User: The target is HisH, a subunit of imidazole glycerol phosphate synthase from Gammaproteobacteria: MVPHKQRWIRCRERELFDLIKACTQPVLGICLGMQLLGRRSEESNGVDLLGIIDEDVPKMTDFGLPLPHMGWNRVYPQAGNRLFQGIEDGAYFYFVHSYAMPVNPWTIAQCNYGEPFTAAVHKDNFYGVQFHPERSGAAGAKLLKNFLEM

The starting binder is this nanobody: QVQLVESGGGLVQAGGSLRLSCAASRRAGDLKTMAWFRQAPGKEREFVAKIRLDDDYTTYGDSVKGRFTISRDKGKNTVYLQMDSLKPEDTAVYYCAATYIVLYYNSADLYVYWGQGTQVTVSS

Backbone model:
């Protein structure tokens, strides 16, 4: 299944971006919601995103692996990260995506699919996960519980 | 982009010592983990040592514990591998690697930046 393209916000929707950026409570972006935290996405012909994370979201490199990256894969979190507390290293989460944020200074978890990419990101009150915790069984449920208890 | 440059390799007799260096480019300020891997001909790349750059916590592969020491210079984005009591089995190309998170796993495929490698040869 090909991931649905996110509808891009036009100029008059800039006020919504400003309101999101002004939010001070914890925010979790899931899949496309994580990518929205980035600077620009190749999926939408380079349309500017929220820019909370100063990193682009390019199409994943073809290493002879099928795109989209679809299925269960291991996630390797930053040691001591609160979002992954109580989740074993290398726990499996469900992915379905063709674009990914490269590993960068705000990365809090990595996954490998031909090369490492950002599975989770955190800056200030904004969190993002590339996988679908709602489709990831007990590990996904634990992650969502950890987020809600922040 | 972060660039990693290894140096200090060479030929040494068994029982001897070498010190490897890995200099990270000045654009490397947010790296969290730096590590050494090695690869002997016909073998898979093997984890040697890693250091957490926030608190200098170190981890070693079983085959080098007690003989190798990883350290770093906080002011220069440089890590070192002091290799003592060298054995012929330590002969390999040694690679410096780095990433932006602190990893529990020692798998090479989790590292984002790699140097070109430096040859270490231990003769009998």
């Amino acid at each position: 299944m090909v991931p649905h393209k996110q509808r891009w916000i036009r100029c008059r929707e800039r006020e919504l971006f400003d309101l999101i950026k002004a939010c001070t409570q914890p925010v979790l972006g899931i899949c496309l919601g994580m990518q929205l935290l980035g600077r620009r996405s190749e999926e939408s012909n380079g349309v500017d995103l929220l820019g909370i994370i100063d990193e682009d979201v390019p199409k994943m490199t073809d290493f002879g692996l099928p795109l989209p990256h679809m299925g269960w894969n291991r996630v390797y979190p930053q040691a001591g990260n609160r979002l992954f507390q109580g989740i074993e290293d290398g726990a499996y989460f469900y992915f379905v995506h063709s674009y990914a944020m490269p590993v960068n200074p705000w990365t809090i978890a990595q996954c490998n699919y031909g090369e490492p990419f950002t599975a989770a990101v955190h800056k200030d009150n904004f969190y993002g996960v590339q996988f679908h915790p709602e489709r990831s069984g007990a590990a996904g449920a634990k992650l969502l519980k950890n987020f809600l208890e922040m | 982009q972060v660039q990693l440059v290894e140096s200090g390799g060479g030929l040494v007799q068994a029982g001897g010592s070498l010190r490897l260096s890995c200099a990270a480019s000045r654009r490397a300020g947010d790296l969290k983990t730096m590590a050494w891997f090695r690869q002997a001909p016909g073998k898979e790349r093997e984890f040697v040592a890693k250091i957490r750059l926030d608190d200098d916590y170190t981890t070693y592969g079983d085959s080098v514990k007690g003989r190798f020491t990883i350290s770093r210079d906080k002011g220069k984005n440089t890590v070192y591998l002091q290799m003592d009591s060298l054995k012929p089995e330590d002969t390999a190309v040694y690679y410096c690697a780095a990433t932006y998170i602190v990893l529990y796993y020692n798998s090479a495929d989790l590292y984002v930046y790699w140097g070109q490698g430096t040859q270490v040869t231990v003769s009998s």

Where do they meet?

Advisor: Mostly along the binder's CDR3 loop. Binder Y100 rests on target V103, N104 and P105, binder I101 sits among target Q78, T107, I108 and Q110, and binder Y105 and L110 cover target Y76. Numbering is sequential along each chain, without an antibody scheme. The complexes are modeled, so every structure and binding outcome here is a prediction rather than a measurement.

User: What does I101→L + Y104→E + Y105→H do to the binder?

Advisor: Predicted affinity is higher, and this variant becomes the working design. Binder L101 keeps the isoleucine's contacts and adds target A109. E104 gives up the tyrosine's packing and sits near the like-charged target D89, while H105 keeps target Y76 but loses D89. Binder L103 also reaches Y76. These mixed changes do not clearly explain the gain.

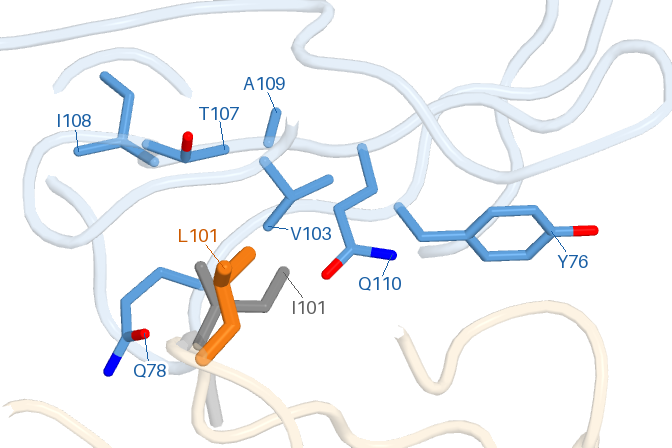
I101→L among target Q78, T107, A109 and Q110, with the old side chain gray, the new one orange and target residues blue. Throughout, dashed lines are the polar contacts of just the one model drawn; some don't hold up in repeat predictions, and the text doesn't count them.

User: What about T99→Y + Y100→R?

Advisor: It comes out far behind in the prediction. Binder T99's hydrogen bond to target Q110 and Y100's packing on the target's V103–P105 loop give way to a different pose. There, Y99 contacts target E115 and P116, and R100 forms a salt bridge with E115, apparently a poor exchange.

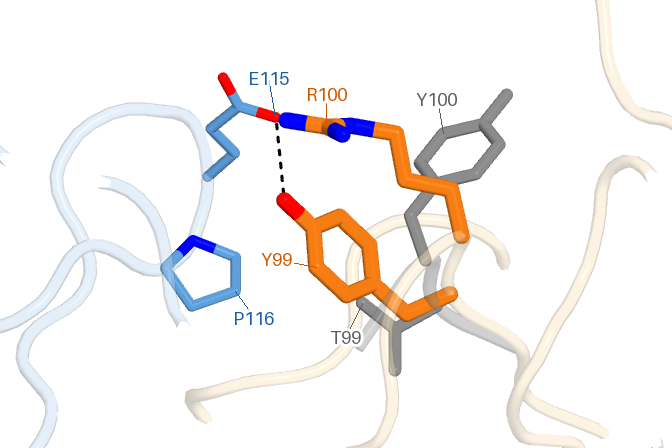
T99→Y + Y100→R near target E115 and P116, with the old binder laid onto the new pose.

User: And L101→S + L103→V + L110→G?

Advisor: The predicted effect is strongly negative, and no reliable complex emerges. In the working design, L101 lies between target Q78 and Q110, while binder L103 and L110 touch target Y76. Shrinking all three leucines probably removes too much nonpolar surface.

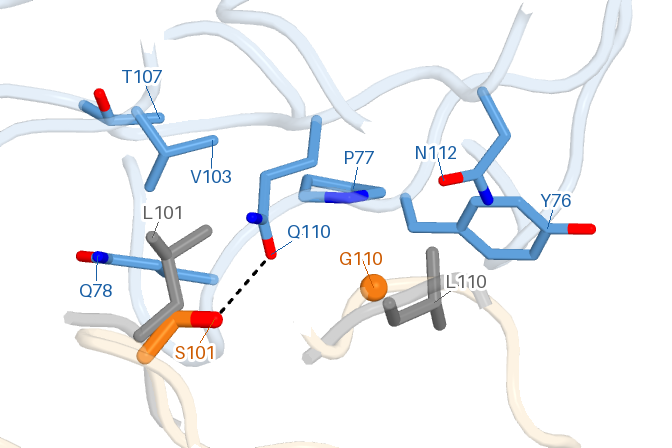
L101→S + L110→G beside target Y76, Q78, T107 and Q110.

User: How does Y100→R + D109→N fare?

Advisor: Predicted affinity is much lower. Binder Y100 normally covers target V103 to P105, and D109's backbone bonds to target N112, but this variant cannot be placed with confidence. Both variants with R100 fare badly, which casts suspicion on trading the ring for a flexible, charged chain.

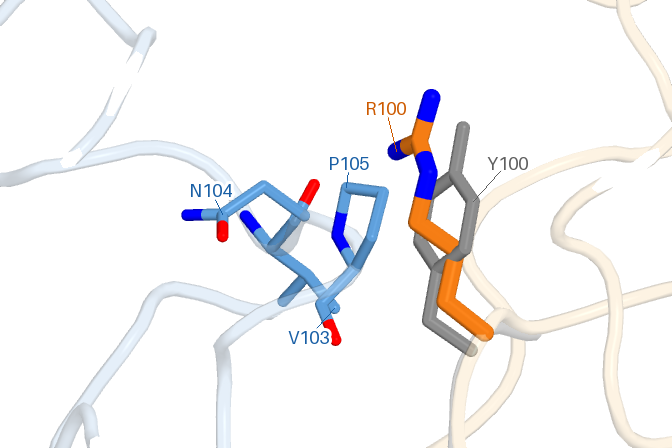
Y100→R near target V103, N104 and P105, overlaid on the earlier design's pose.

User: What happens with D30→W + L101→K + D109→T?

Advisor: This variant falls far behind in the prediction, with no dependable binding arrangement. Binder D30, in CDR1, ordinarily touches target P105, where tryptophan adds considerable bulk. Lysine brings a charge into L101's uncharged surroundings, a plausible cost that cannot be separated from the other replacements.

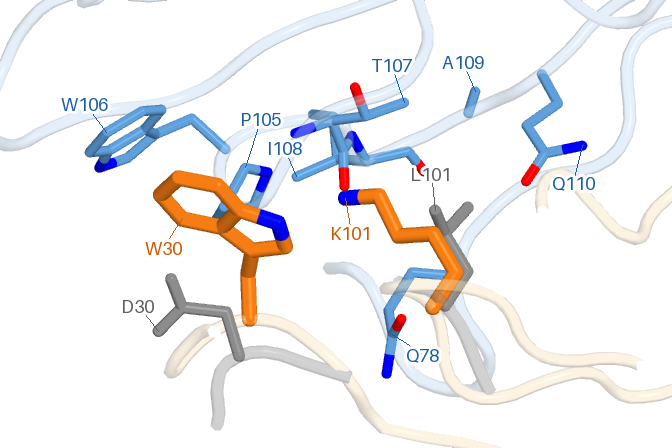
D30→W + L101→K near target Q78, P105, T107 and Q110, overlaid on the earlier design's pose.

User: And D30→L + D109→N?

Advisor: Predicted affinity is about the same, so the working design stays. Binder L30 still touches target P105, and N109 keeps the backbone hydrogen bond to target N112 while adding some packing. Neither aspartate's charge seems essential, which points to Y100→R as the trouble in its earlier pairing with D109→N.

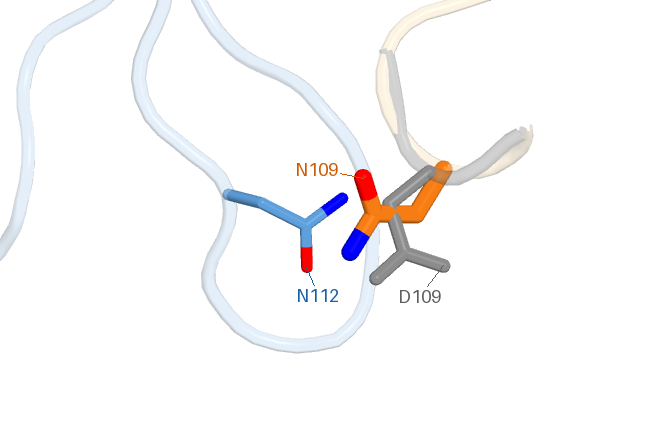
D109→N beside target N112.

User: What does Y100→H + L110→P give?

Advisor: A large negative predicted effect, with the binder's placement left uncertain. Histidine offers the target's V103–P105 loop a smaller, more polar ring. Binder L110 touches target Y76 and bonds through its backbone to target Q110, an arrangement that proline, rigid and lacking an amide hydrogen, could disrupt.

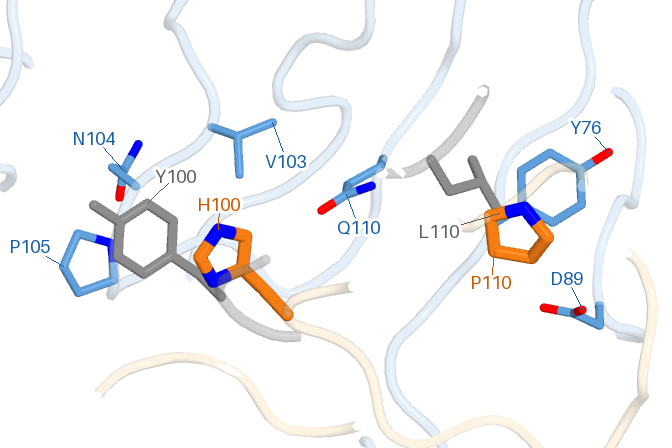
Y100→H + L110→P near target Y76, V103, N104, P105 and Q110.

User: How about G29→S + H105→R + D109→F?

Advisor: It comes out ahead in the prediction and becomes the working design. Binder R105 keeps the histidine's contact with target Y76 and adds a salt bridge to target D89. F109 retains the backbone bond to target N112 and lays its ring against both Y76 and N112. Either gain could matter. Binder position 29 makes no steady contact before or after.

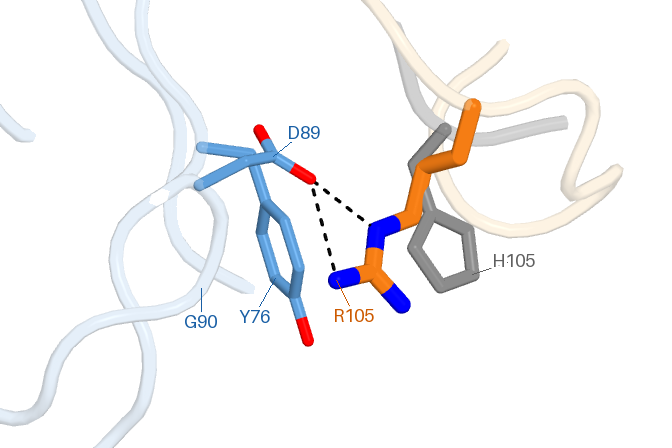
H105→R beside target Y76, D89 and G90.

User: What about L101→E + L110→G?

Advisor: Predicted affinity is far lower, and the modeled complex is too uncertain to read. Glutamate puts a charge where binder L101 nestles against target T107 and A109, and glycine removes a side chain from target Y76. Both plausibly cost nonpolar packing.

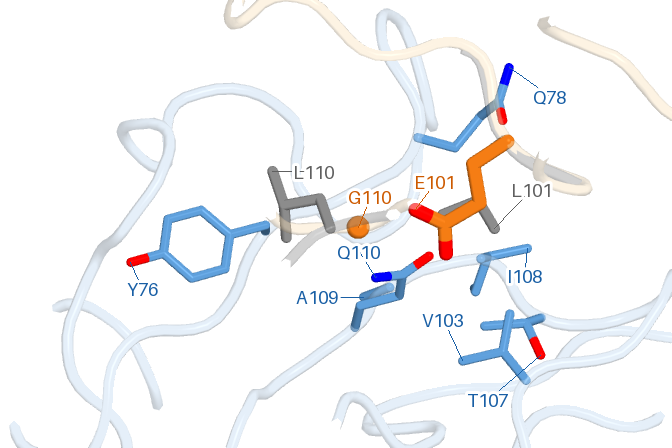
L101→E + L110→G near target Y76, Q78, T107 and Q110, overlaid on the earlier design's pose.

User: And L101→F + V112→Y?

Advisor: The predicted effect is strongly negative. Binder F101 gains target P77 but loses A109, and Y112 touches target V103 and P116 as valine does. Meanwhile, hydrogen bonds from binder T99 to target Q110 and from binder V102's backbone to target Q78 disappear. The larger rings may push CDR3 out of position.

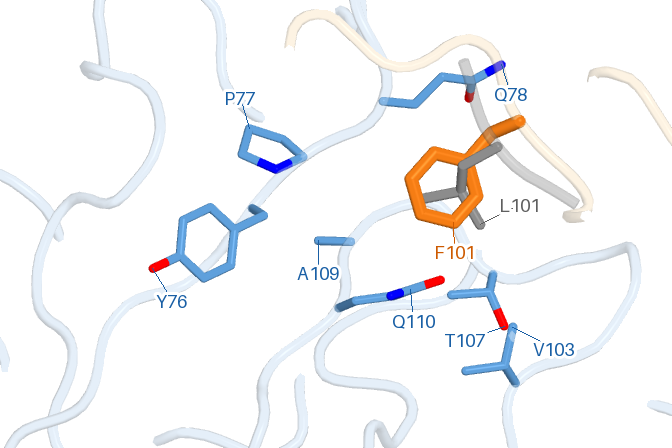
L101→F among target P77, Q78, T107 and Q110.

User: How does L103→V + F109→V do?

Advisor: It lands well behind in the prediction. Binder V109 only grazes the target, losing the ring's packing on Y76 and N112 along with the backbone bond. Binder position 103 loses contacts that are already faint, and E104 comes off target D89. Position 109 seems the likelier cause, though size alone cannot explain it, since aspartate and asparagine both keep that bond.

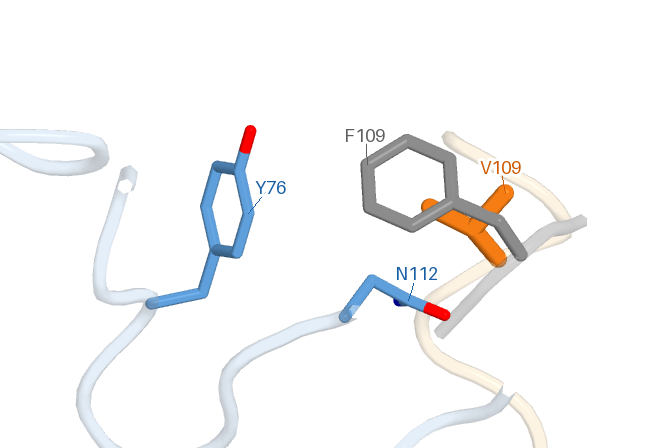
F109→V beside target Y76 and N112.

User: What happens with L101→I + V112→P?

Advisor: Predicted affinity is higher, making this the working design. Binder I101 touches target I108 in place of A109, and P112 keeps valine's contacts with target V103 and P116. In CDR1, binder R27 gains a salt bridge to target E55, a hydrogen bond to D54's backbone and packing on P105. Proline may steady CDR3, but the two replacements arrive together.

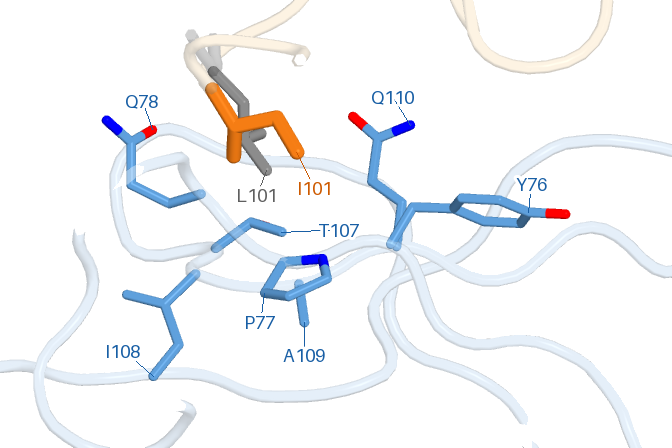
L101→I among target Q78, T107, I108, A109 and Q110.

User: And I101→D + R105→K + P112→F?

Advisor: The prediction puts it far behind, without a trustworthy pose. Aspartate brings charge to the spot binder I101 fills, lysine may not reproduce R105's bonds to target D89, and phenylalanine may crowd target V103 and P116. Every charged replacement tried at binder position 101 accompanies a large predicted loss.

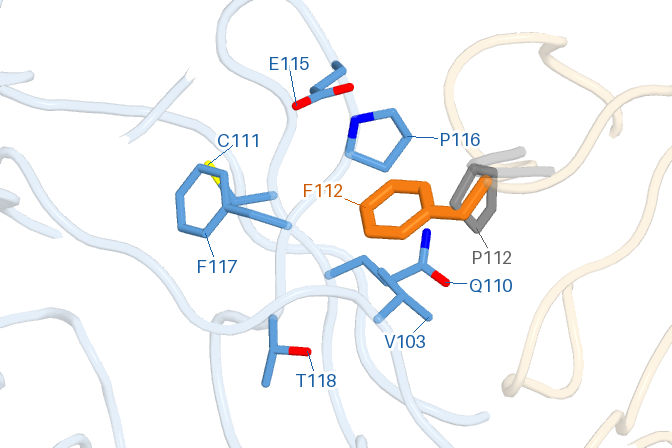
P112→F near target V103, Q110 and P116, overlaid on the earlier design's pose.

User: What does V102→E + Y113→L do?

Advisor: Predicted affinity is much lower. Binder E102 keeps the backbone pairing with target A79 but loses valine's packing and the bond to target Q78. L113 loses the tyrosine's hydrogen bond to target V103's backbone, and binder R27 lets go of target D54 and P105. Either replacement could be responsible.

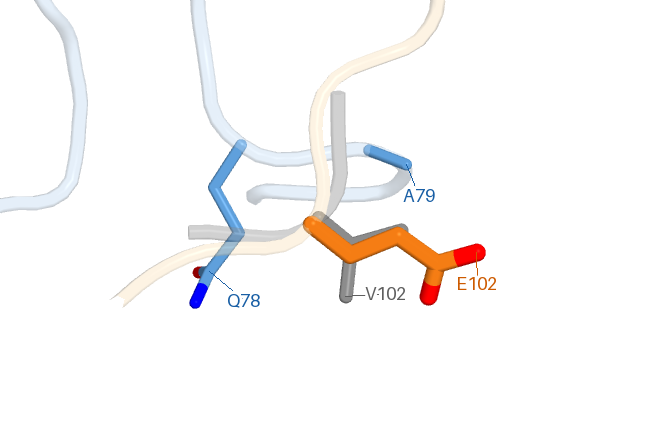
V102→E beside target Q78 and A79.

User: How about I101→L + E104→K?

Advisor: The predicted effect is roughly neutral, and the working design is unchanged. Binder L101 adds target A109, K104 touches target D89 without glutamate's like charge, and R27 loses target P105. Removing that apparent repulsion brings no net gain here. Leucine and isoleucine both seem acceptable, hinting that binder P112 matters more in the earlier gain.

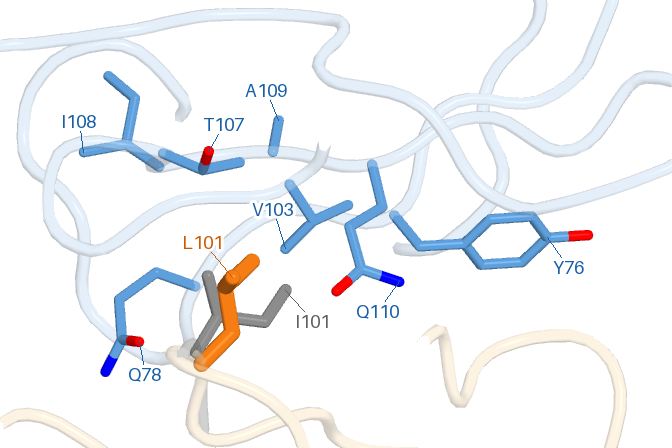
I101→L among target Q78, T107, I108, A109 and Q110.

User: And T99→S + I101→M + P112→T?

Advisor: This variant comes out far behind in the prediction. Binder M101 keeps the isoleucine's contacts, but S99 loses the hydrogen bond to target Q110, and T112 only brushes the surface where proline sits against target V103 and P116. Binder R27 and V102 also lose contacts. A new hydrogen bond from binder K32 to target Q78 apparently cannot compensate.

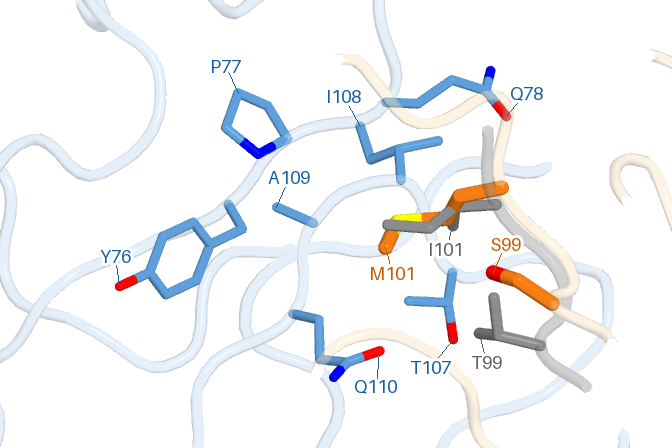
T99→S + I101→M near target Q78, T107, I108 and Q110.

User: What about R27→Y + L103→K + Y113→W?

Advisor: The predicted effect is large and negative. Binder Y27 loses all of arginine's contacts with target D54, E55 and P105, W113 lacks tyrosine's hydrogen bond to target V103, and K103 finds no steady partner. Binder I101 and V102 lose contacts too, suggesting that the disturbance spreads along CDR3.

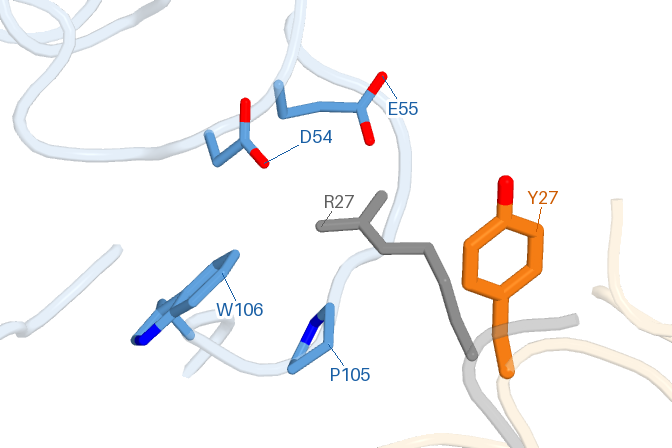
R27→Y near target D54, E55, P105 and W106.

User: How does R105→K + L110→V + Y111→L fare?

Advisor: Predicted affinity is far lower, and no convincing complex is modeled. Lysine keeps the charge but lacks the branched group that binder R105 offers target D89. Valine has less reach toward target Y76 than L110. Binder Y111 only skims target P116, though it may support the loop. The cause remains unresolved.

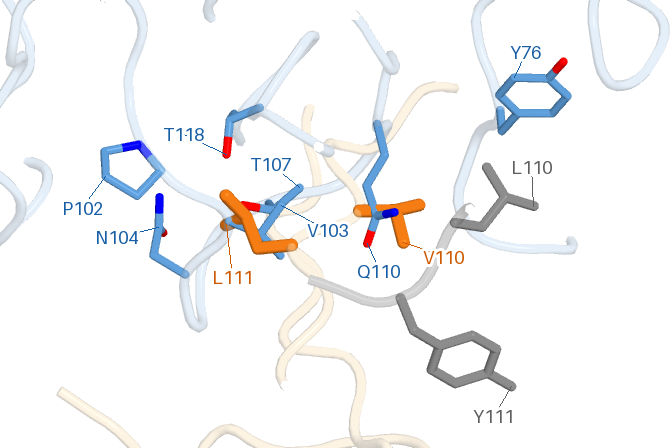
L110→V + Y111→L near target Y76, V103 and Q110, overlaid on the earlier design's pose.

User: Which design is best overall, and what does this target want?

Advisor: The best carries G29→S + Y104→E + Y105→R + D109→F + V112→P, with isoleucine restored at 101. Its predicted affinity is much higher than the starting design's, and its interface is modeled with confidence.

Its sequence is: QVQLVESGGGLVQAGGSLRLSCAASRRASDLKTMAWFRQAPGKEREFVAKIRLDDDYTTYGDSVKGRFTISRDKGKNTVYLQMDSLKPEDTAVYYCAATYIVLERNSAFLYPYWGQGTQVTVSS

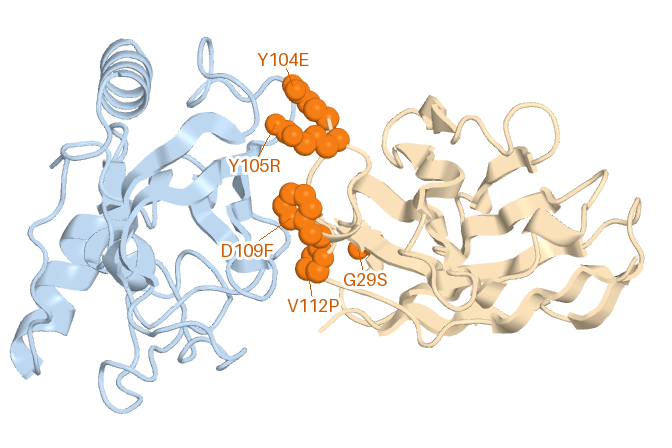
The whole final complex, with the target pale blue, the binder pale orange and side chains that differ from the start as orange spheres.

The predictions favor a CDR3 that combines close packing with backbone hydrogen bonds. That means tyrosine at binder position 100 against target V103 to P105, isoleucine or leucine at 101, and valine at 102 beside target Q78 and A79. Binder F109 and L110 cover target Y76 and bond to target N112 and Q110, while compact P112 meets target V103 and P116.

The favored polar links run from binder R105 to target D89, R27 to target D54 and E55, T99 to target Q110, and Y113 to target V103's backbone. Binder positions 30 and 104 appear more tolerant.

Because replacements come in groups, individual roles remain inferences. Still, the predictions argue against charge at binder positions 100 to 102, large rings at 101 and 112, and a shorter side chain or proline at 110.